Mutating a minibinder against a Corynebacterium DUF4259 protein

The target was a DUF4259 domain-containing protein from Corynebacterium, possibly a single domain of the full protein. Its binding site was mostly helical, with hydrophobic side chains set among many acidic ones.

Target sequence: MSAWDEEIFSVEANVDFLDELDSLEEDEVEQAVIDAALLTANQNPASVSEDELLNGRAAATIVAIWAGAPFSAGEVADTYPFIRNRPATVSDEAVEAATAVLEGVGEDEAGASLDQFLEALA

Starting binder, 65 residues: RRRGAEIIELMKYVRERTASFPPEDRAELYAGYFEILGEPGVSLEEIKRRFDELVEEVEARRRAA

Structure prediction before any mutation:
Amino acid sequence: MSAWDEEIFSVEANVDFLDELDSLEEDEVEQAVIDAALLTANQNPASVSEDELLNGRAAATIVAIWAGAPFSAGEVADTYPFIRNRPATVSDEAVEAATAVLEGVGEDEAGASLDQFLEALA
Amino acid sequence: RRRGAEIIELMKYVRERTASFPPEDRAELYAGYFEILGEPGVSLEEIKRRFDELVEEVEARRRAA
């Protein structure tokens, strides 16, 4: 059984997303991650595409890591250093959006370690 | 399926177009964005055009209030 972060970062849609994020300047990466979390937090579940939902969940997980969550996906963070590079400010708006996104993950979709990301955002 | 670069461009577009709205209106605009995005075969330019129409509808409603 994989940890939540290992699972969500390994899906094909998120490998593509992380590759695109890695091509951005540091401040652009920060904003793009926050934007993805904000948009996903405000979506209608009936109309979301699976890929965009998965991108939003990855973004919310990154926000949680920036907020201090311990994480298991060390190889991914070595490949995409922005995951470890905590910005100087993580806004309350970003934290609220990330929380809403992760709370929307069904129990049948979540691993046991999802709660540690939610706890860091609290 | 959209490329990551297109998604990042669209997210920036949506953020810039919604920044002046109160939170309730922003939530409506974000929901509309995802509905447009969920339609198969819609081009990047068409998504922007449809989103602009939604923004104009919300602006018109605000002026009428």

All structures and binding effects described here came from computational prediction, not from laboratory measurement. Each candidate carried one mutation in the parent sequence, meaning the best binder design up to that point.

1. The thing to know about M11->Y is that it weakened the predicted interaction. In the binder's first helix, M11 had rested against target A32, D35, A36 and L39. With tyrosine, the binder could not be placed reliably, perhaps because this patch accommodated a hydroxyl-tipped ring poorly.

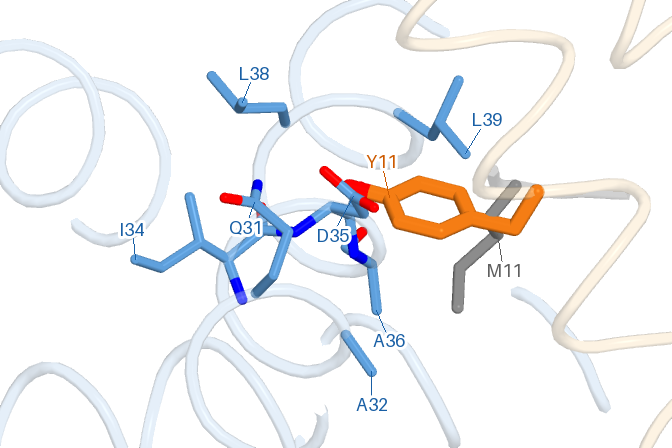
M11->Y overlaid on the parent pose, with the old side chain gray, the new one orange and target residues, including A32, D35, A36 and L39, blue. Each close-up shows one of several predicted models, with close polar atoms joined by dashes; the text follows the consensus of the predictions, so the two can differ.

2. The change was Y30->I, and the binder's modelled hold became looser. Y30, in the second helix, had touched target L39 and N42. Isoleucine left the binding arrangement uncertain, suggesting that a shorter, branched side chain could not stand in for the ring.

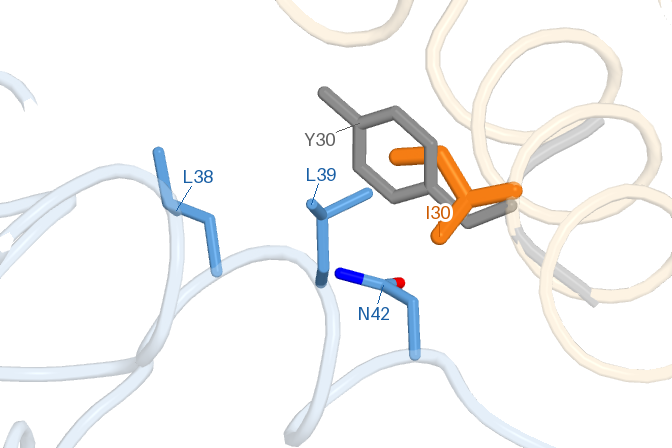
Y30->I overlaid on the parent pose, beside target L38, L39 and N42.

3. With Y33->E, the binder was expected to bind less tightly. This second-helix tyrosine had leaned on target L39, and no dependable complex emerged without it. Glutamate probably both sacrificed hydrophobic contact and brought negative charge toward an acidic surface.

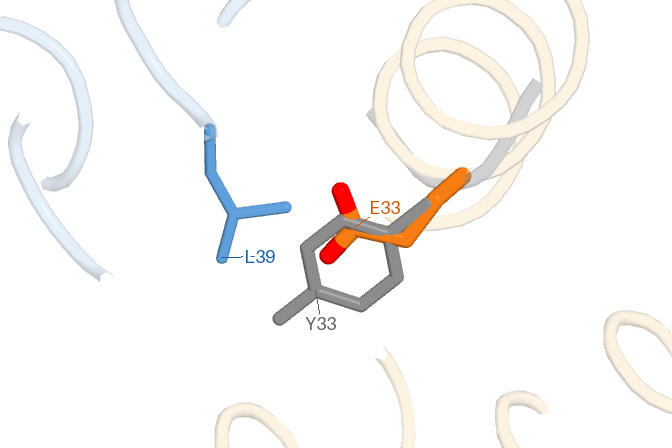
Y33->E overlaid on the parent pose, beside target L39.

4. Once G4->A was introduced, the design became a tighter binder in the prediction. Glycine in the first helix had only grazed target E20, whereas alanine settled against it. Binder R1 also gained a salt bridge to target D51, while binder I8 and R15 gained packing against target F17 and D35, respectively. The added methyl group may have filled a gap and steadied the helix. This candidate became the parent sequence.

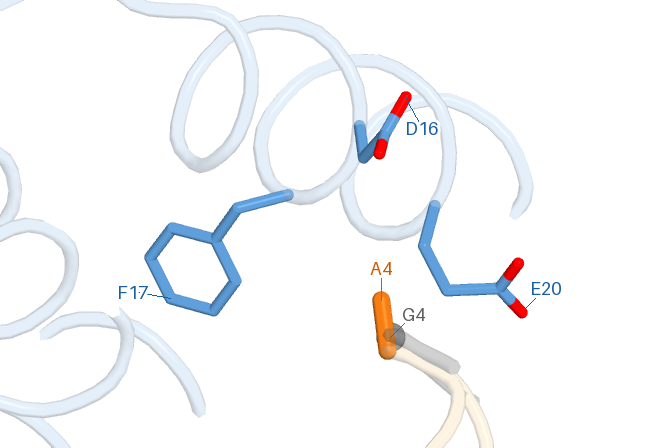
G4->A with target D16, F17 and E20.

5. With L37->S installed, the design proved a far superior binder by computation. Leucine in the second helix had pressed against target E52, which serine scarcely reached. Binder Y33 now met E52 and hydrogen-bonded to it, and binder A4 reached target D16, although binder Y30 lost target N42. Removing a greasy group beside a carboxylate plausibly made room for a better polar partner. S37 was carried forward with A4.

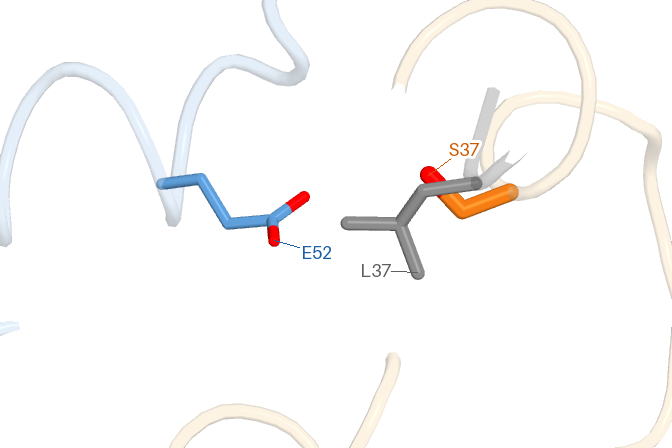
L37->S with target E52.

6. The point about A5->N is that it left the predicted interaction about the same. Both side chains lay against target E20 from the first helix, and the amide found no new partner. The parent sequence kept A5.

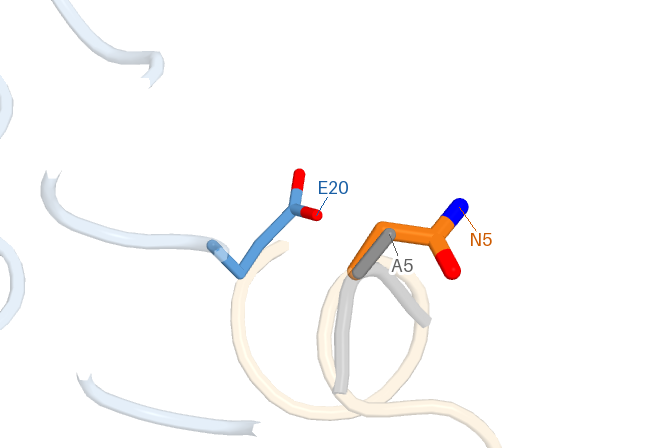
A5->N with target E20.

7. The mutation was S37->K, and the computed hold was looser. Lysine replaced serine's marginal contact with packing and a salt bridge to target E52, but binder R1 lost its contact and salt bridge with target D51. An attractive new charge pair apparently did not repay the added bulk or the loss elsewhere, and S37 stayed.

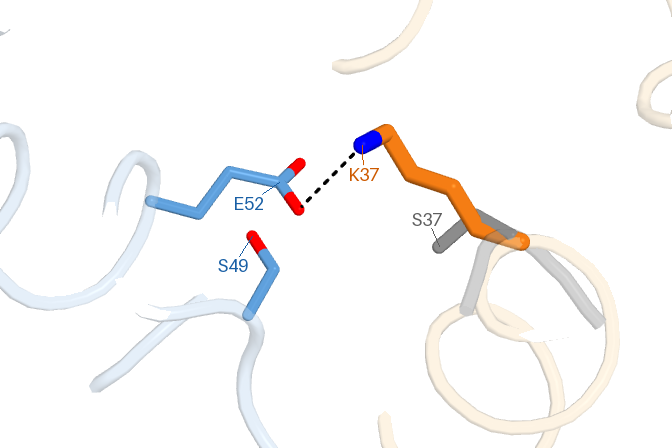
S37->K with target S49 and E52.

8. With M11->F, the binder was expected to bind more tightly. Phenylalanine kept methionine's contacts with target D35, A36 and L39 and added E52. Binder V14 reached target L39, binder F34 reached target T40, and binder S37 formed a hydrogen bond to target E52, though binder Y33 lost its packing there. The ring seemed to suit this patch when it lacked tyrosine's hydroxyl, although tyrosine had been tried in an earlier parent. F11 joined the parent sequence.

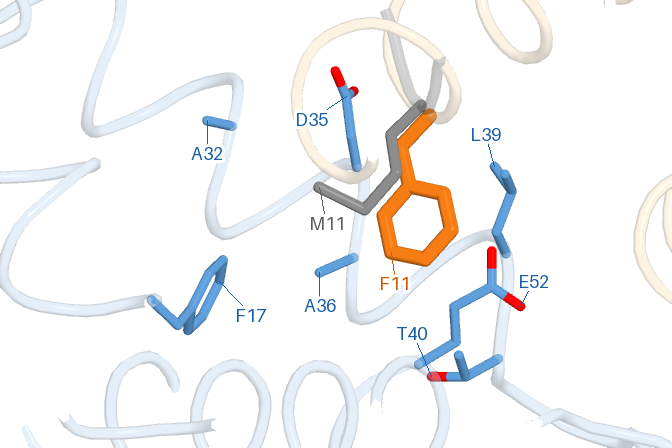
M11->F with target residues including D35, A36, L39 and E52.

9. Once R15->K was introduced, the design became a far weaker predicted binder. From the first helix, arginine had lain along target Q31 and D35, forming a salt bridge with the latter. Lysine kept the charge but gave no trustworthy placement, so arginine's reach and broad hydrogen-bonding tip probably mattered.

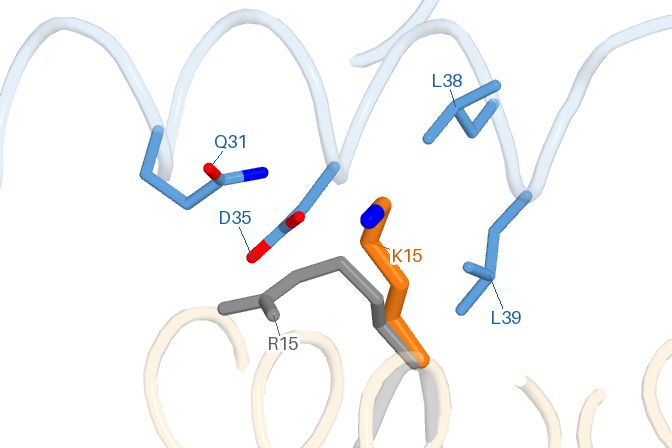
R15->K overlaid on the parent pose, beside target Q31, D35, L38 and L39.

10. With I8->A installed, the candidate was modelled as a far inferior binder. I8, in the first helix, had nestled against target F17, E20 and L21. Alanine left the docking unresolved, presumably because a methyl group could not cover that largely hydrophobic patch.

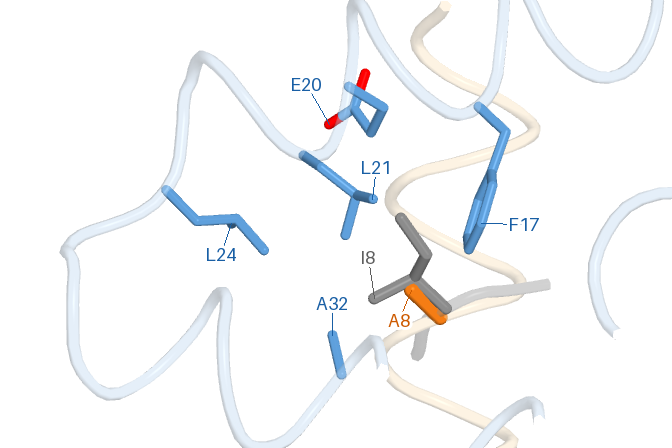
I8->A overlaid on the parent pose, near target F17, E20 and L21.

11. The thing to know about I8->F is that it greatly weakened the computed interaction. The ring retained target F17, E20 and L21 and added L24 and A32. Other contacts appeared, including a backbone hydrogen bond between binder A27 and target Q43, but binder A4, A5 and I7 lost target D16, E20 and E52, respectively. The contacts alone did not explain so large a decline, though the ring may have unsettled the first helix's fit.

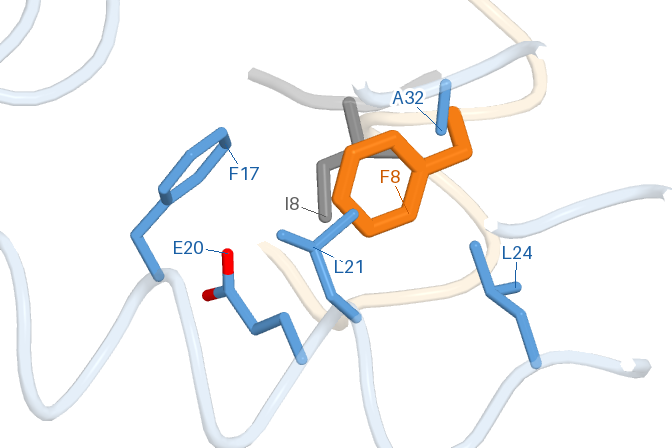
I8->F with target F17, E20, L21, L24 and A32.

12. The change was Y30->W, and the predicted hold became much looser. Tyrosine had rested on target L39, whereas tryptophan found no consistent partner and the binder shifted position. Together with the isoleucine result, this suggested a need for tyrosine's particular shape or polarity.

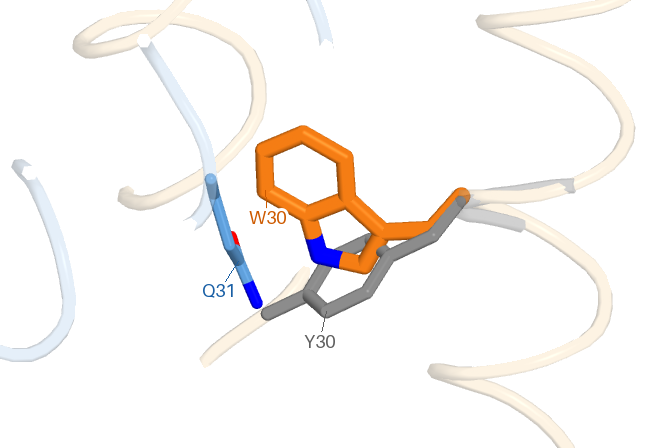
Y30->W with target Q31, the parent binder overlaid on the new pose.

13. With A5->S, the binder was expected to bind about as tightly as before. Serine touched target E20 just as alanine had, with no evident benefit from its hydroxyl, and it was not adopted.

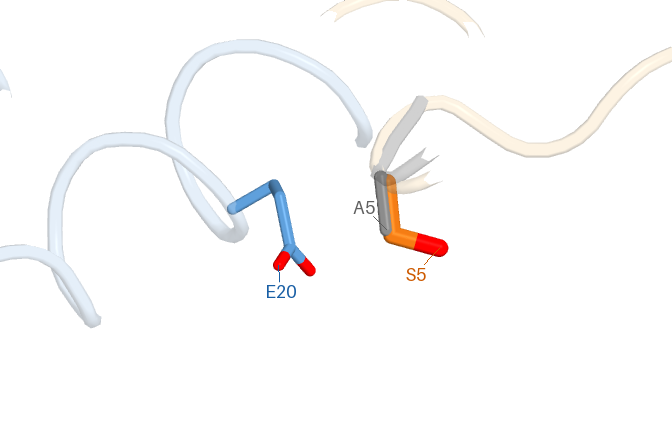
A5->S with target E20.

14. Once F34->P was introduced, the design became a much weaker binder in the model. F34, in the second helix, had spanned target L39, T40, Q43, V48 and E52, while proline reached only Q43 and S47. New contacts arose, including binder F11 with target N55, but binder S37 lost its hydrogen bond to target E52. Both the missing ring and proline's tendency to disrupt helices were likely causes.

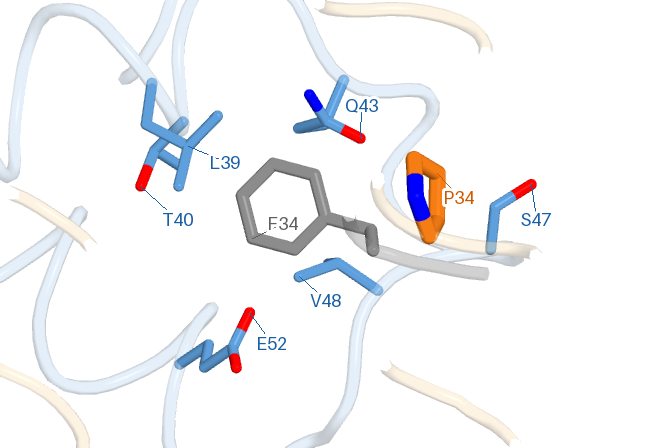
F34->P with target L39, T40, Q43, S47, V48 and E52.

15. With F11->W installed, the candidate was predicted to be a far inferior binder. Of phenylalanine's target partners, D35, A36, L39 and E52, tryptophan kept only L39. The binder moved, and its R15 lost contact with target Q31. The double ring appeared too large for the space.

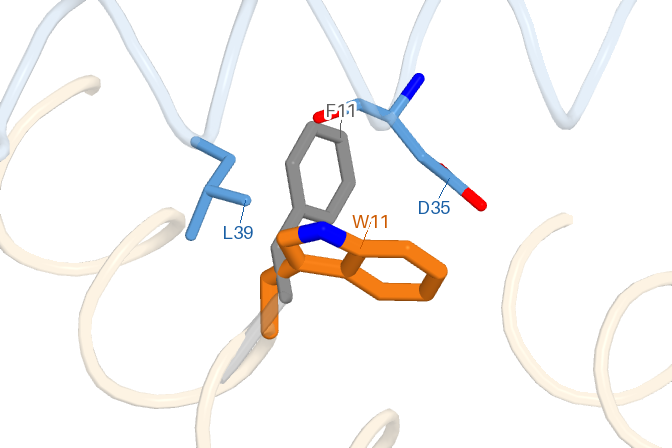
F11->W with target D35 and L39, the parent binder overlaid on the new pose.

16. The point about A5->G is that it left the modelled interaction essentially alone. Glycine merely brushed target E20, implying that alanine's fuller contact contributed little. The parent sequence was unchanged.

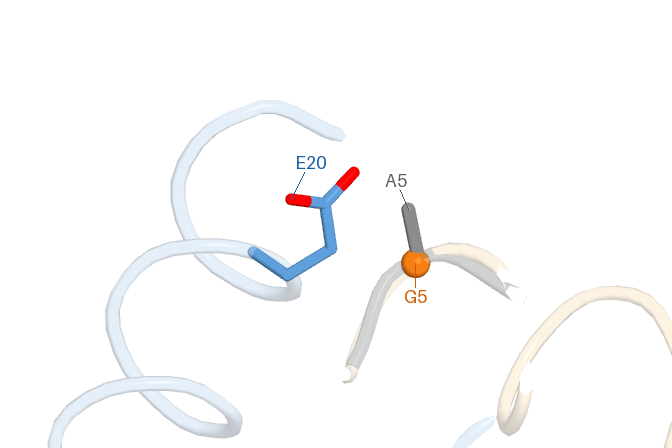
A5->G with target E20.

17. The mutation was A5->E, and the expected hold was neither clearly tighter nor looser. Glutamate maintained contact with target E20 while bringing like charges close together. Exposure to water may have softened the repulsion. Alanine was again retained.

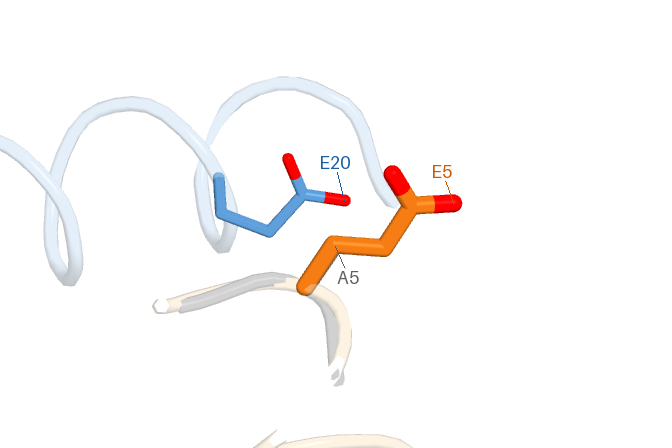
A5->E with target E20.

18. With I8->N, the binder was expected to bind far less tightly. Isoleucine's fit against target F17, E20 and L21 gave way to an uncertain placement. Asparagine is roughly similar in size, so its polarity was the likelier problem.

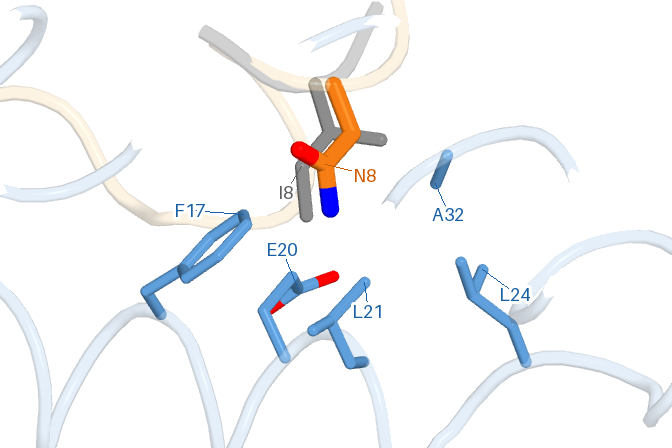
I8->N overlaid on the parent pose, near target F17, E20 and L21.

19. Once F11->K was introduced, the design became a far weaker binder by prediction, with no reliable bound arrangement. Although phenylalanine had touched the target's acidic D35 and E52, it had also covered A36 and L39, where a charged group was probably costly to bury.

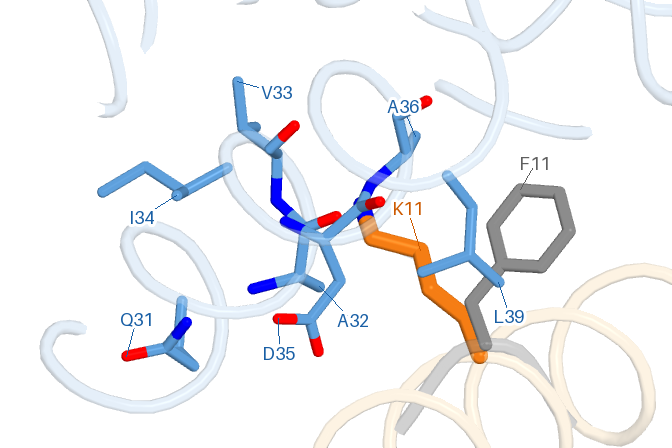
F11->K overlaid on the parent pose, near target D35, A36 and L39.

The best design was candidate 8, which combined G4->A, L37->S and M11->F. It was predicted to bind far better than the starting binder, with a confidently modelled interface.

Final sequence: RRRAAEIIELFKYVRERTASFPPEDRAELYAGYFEISGEPGVSLEEIKRRFDELVEEVEARRRAA

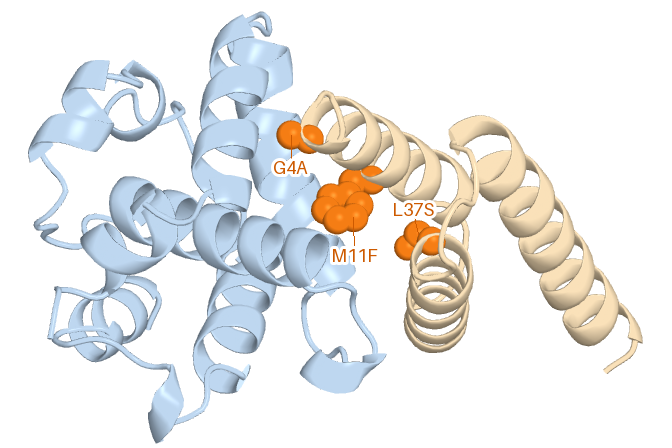
The final complex, with the target pale blue, the binder pale orange and the side chains that differ from the start as orange spheres.

The predictions favored a closely fitted hydrophobic core on the binder: a medium-sized isoleucine at position 8 against target F17 and L21, phenylalanine at 11 over target A36 and L39, and binder Y30 and F34 around that same L39. Beside this core, they favored specific polar partners for the target's acids, with binder R15 pairing with target D35, and binder Y33 and a small S37 hydrogen-bonding to target E52. Binder position 4 did better with alanine than glycine, while position 5 tolerated every replacement tried.

The binder changes to avoid, by these predictions, were smaller, polar or aromatic replacements at 8, tyrosine, tryptophan or lysine at 11, isoleucine or tryptophan at 30, glutamate at 33, proline at 34 and bulky side chains at 37. Acidic as the target was, lysine was disfavored at 11, 15 and 37 alike, suggesting that positive charge was no substitute for fit.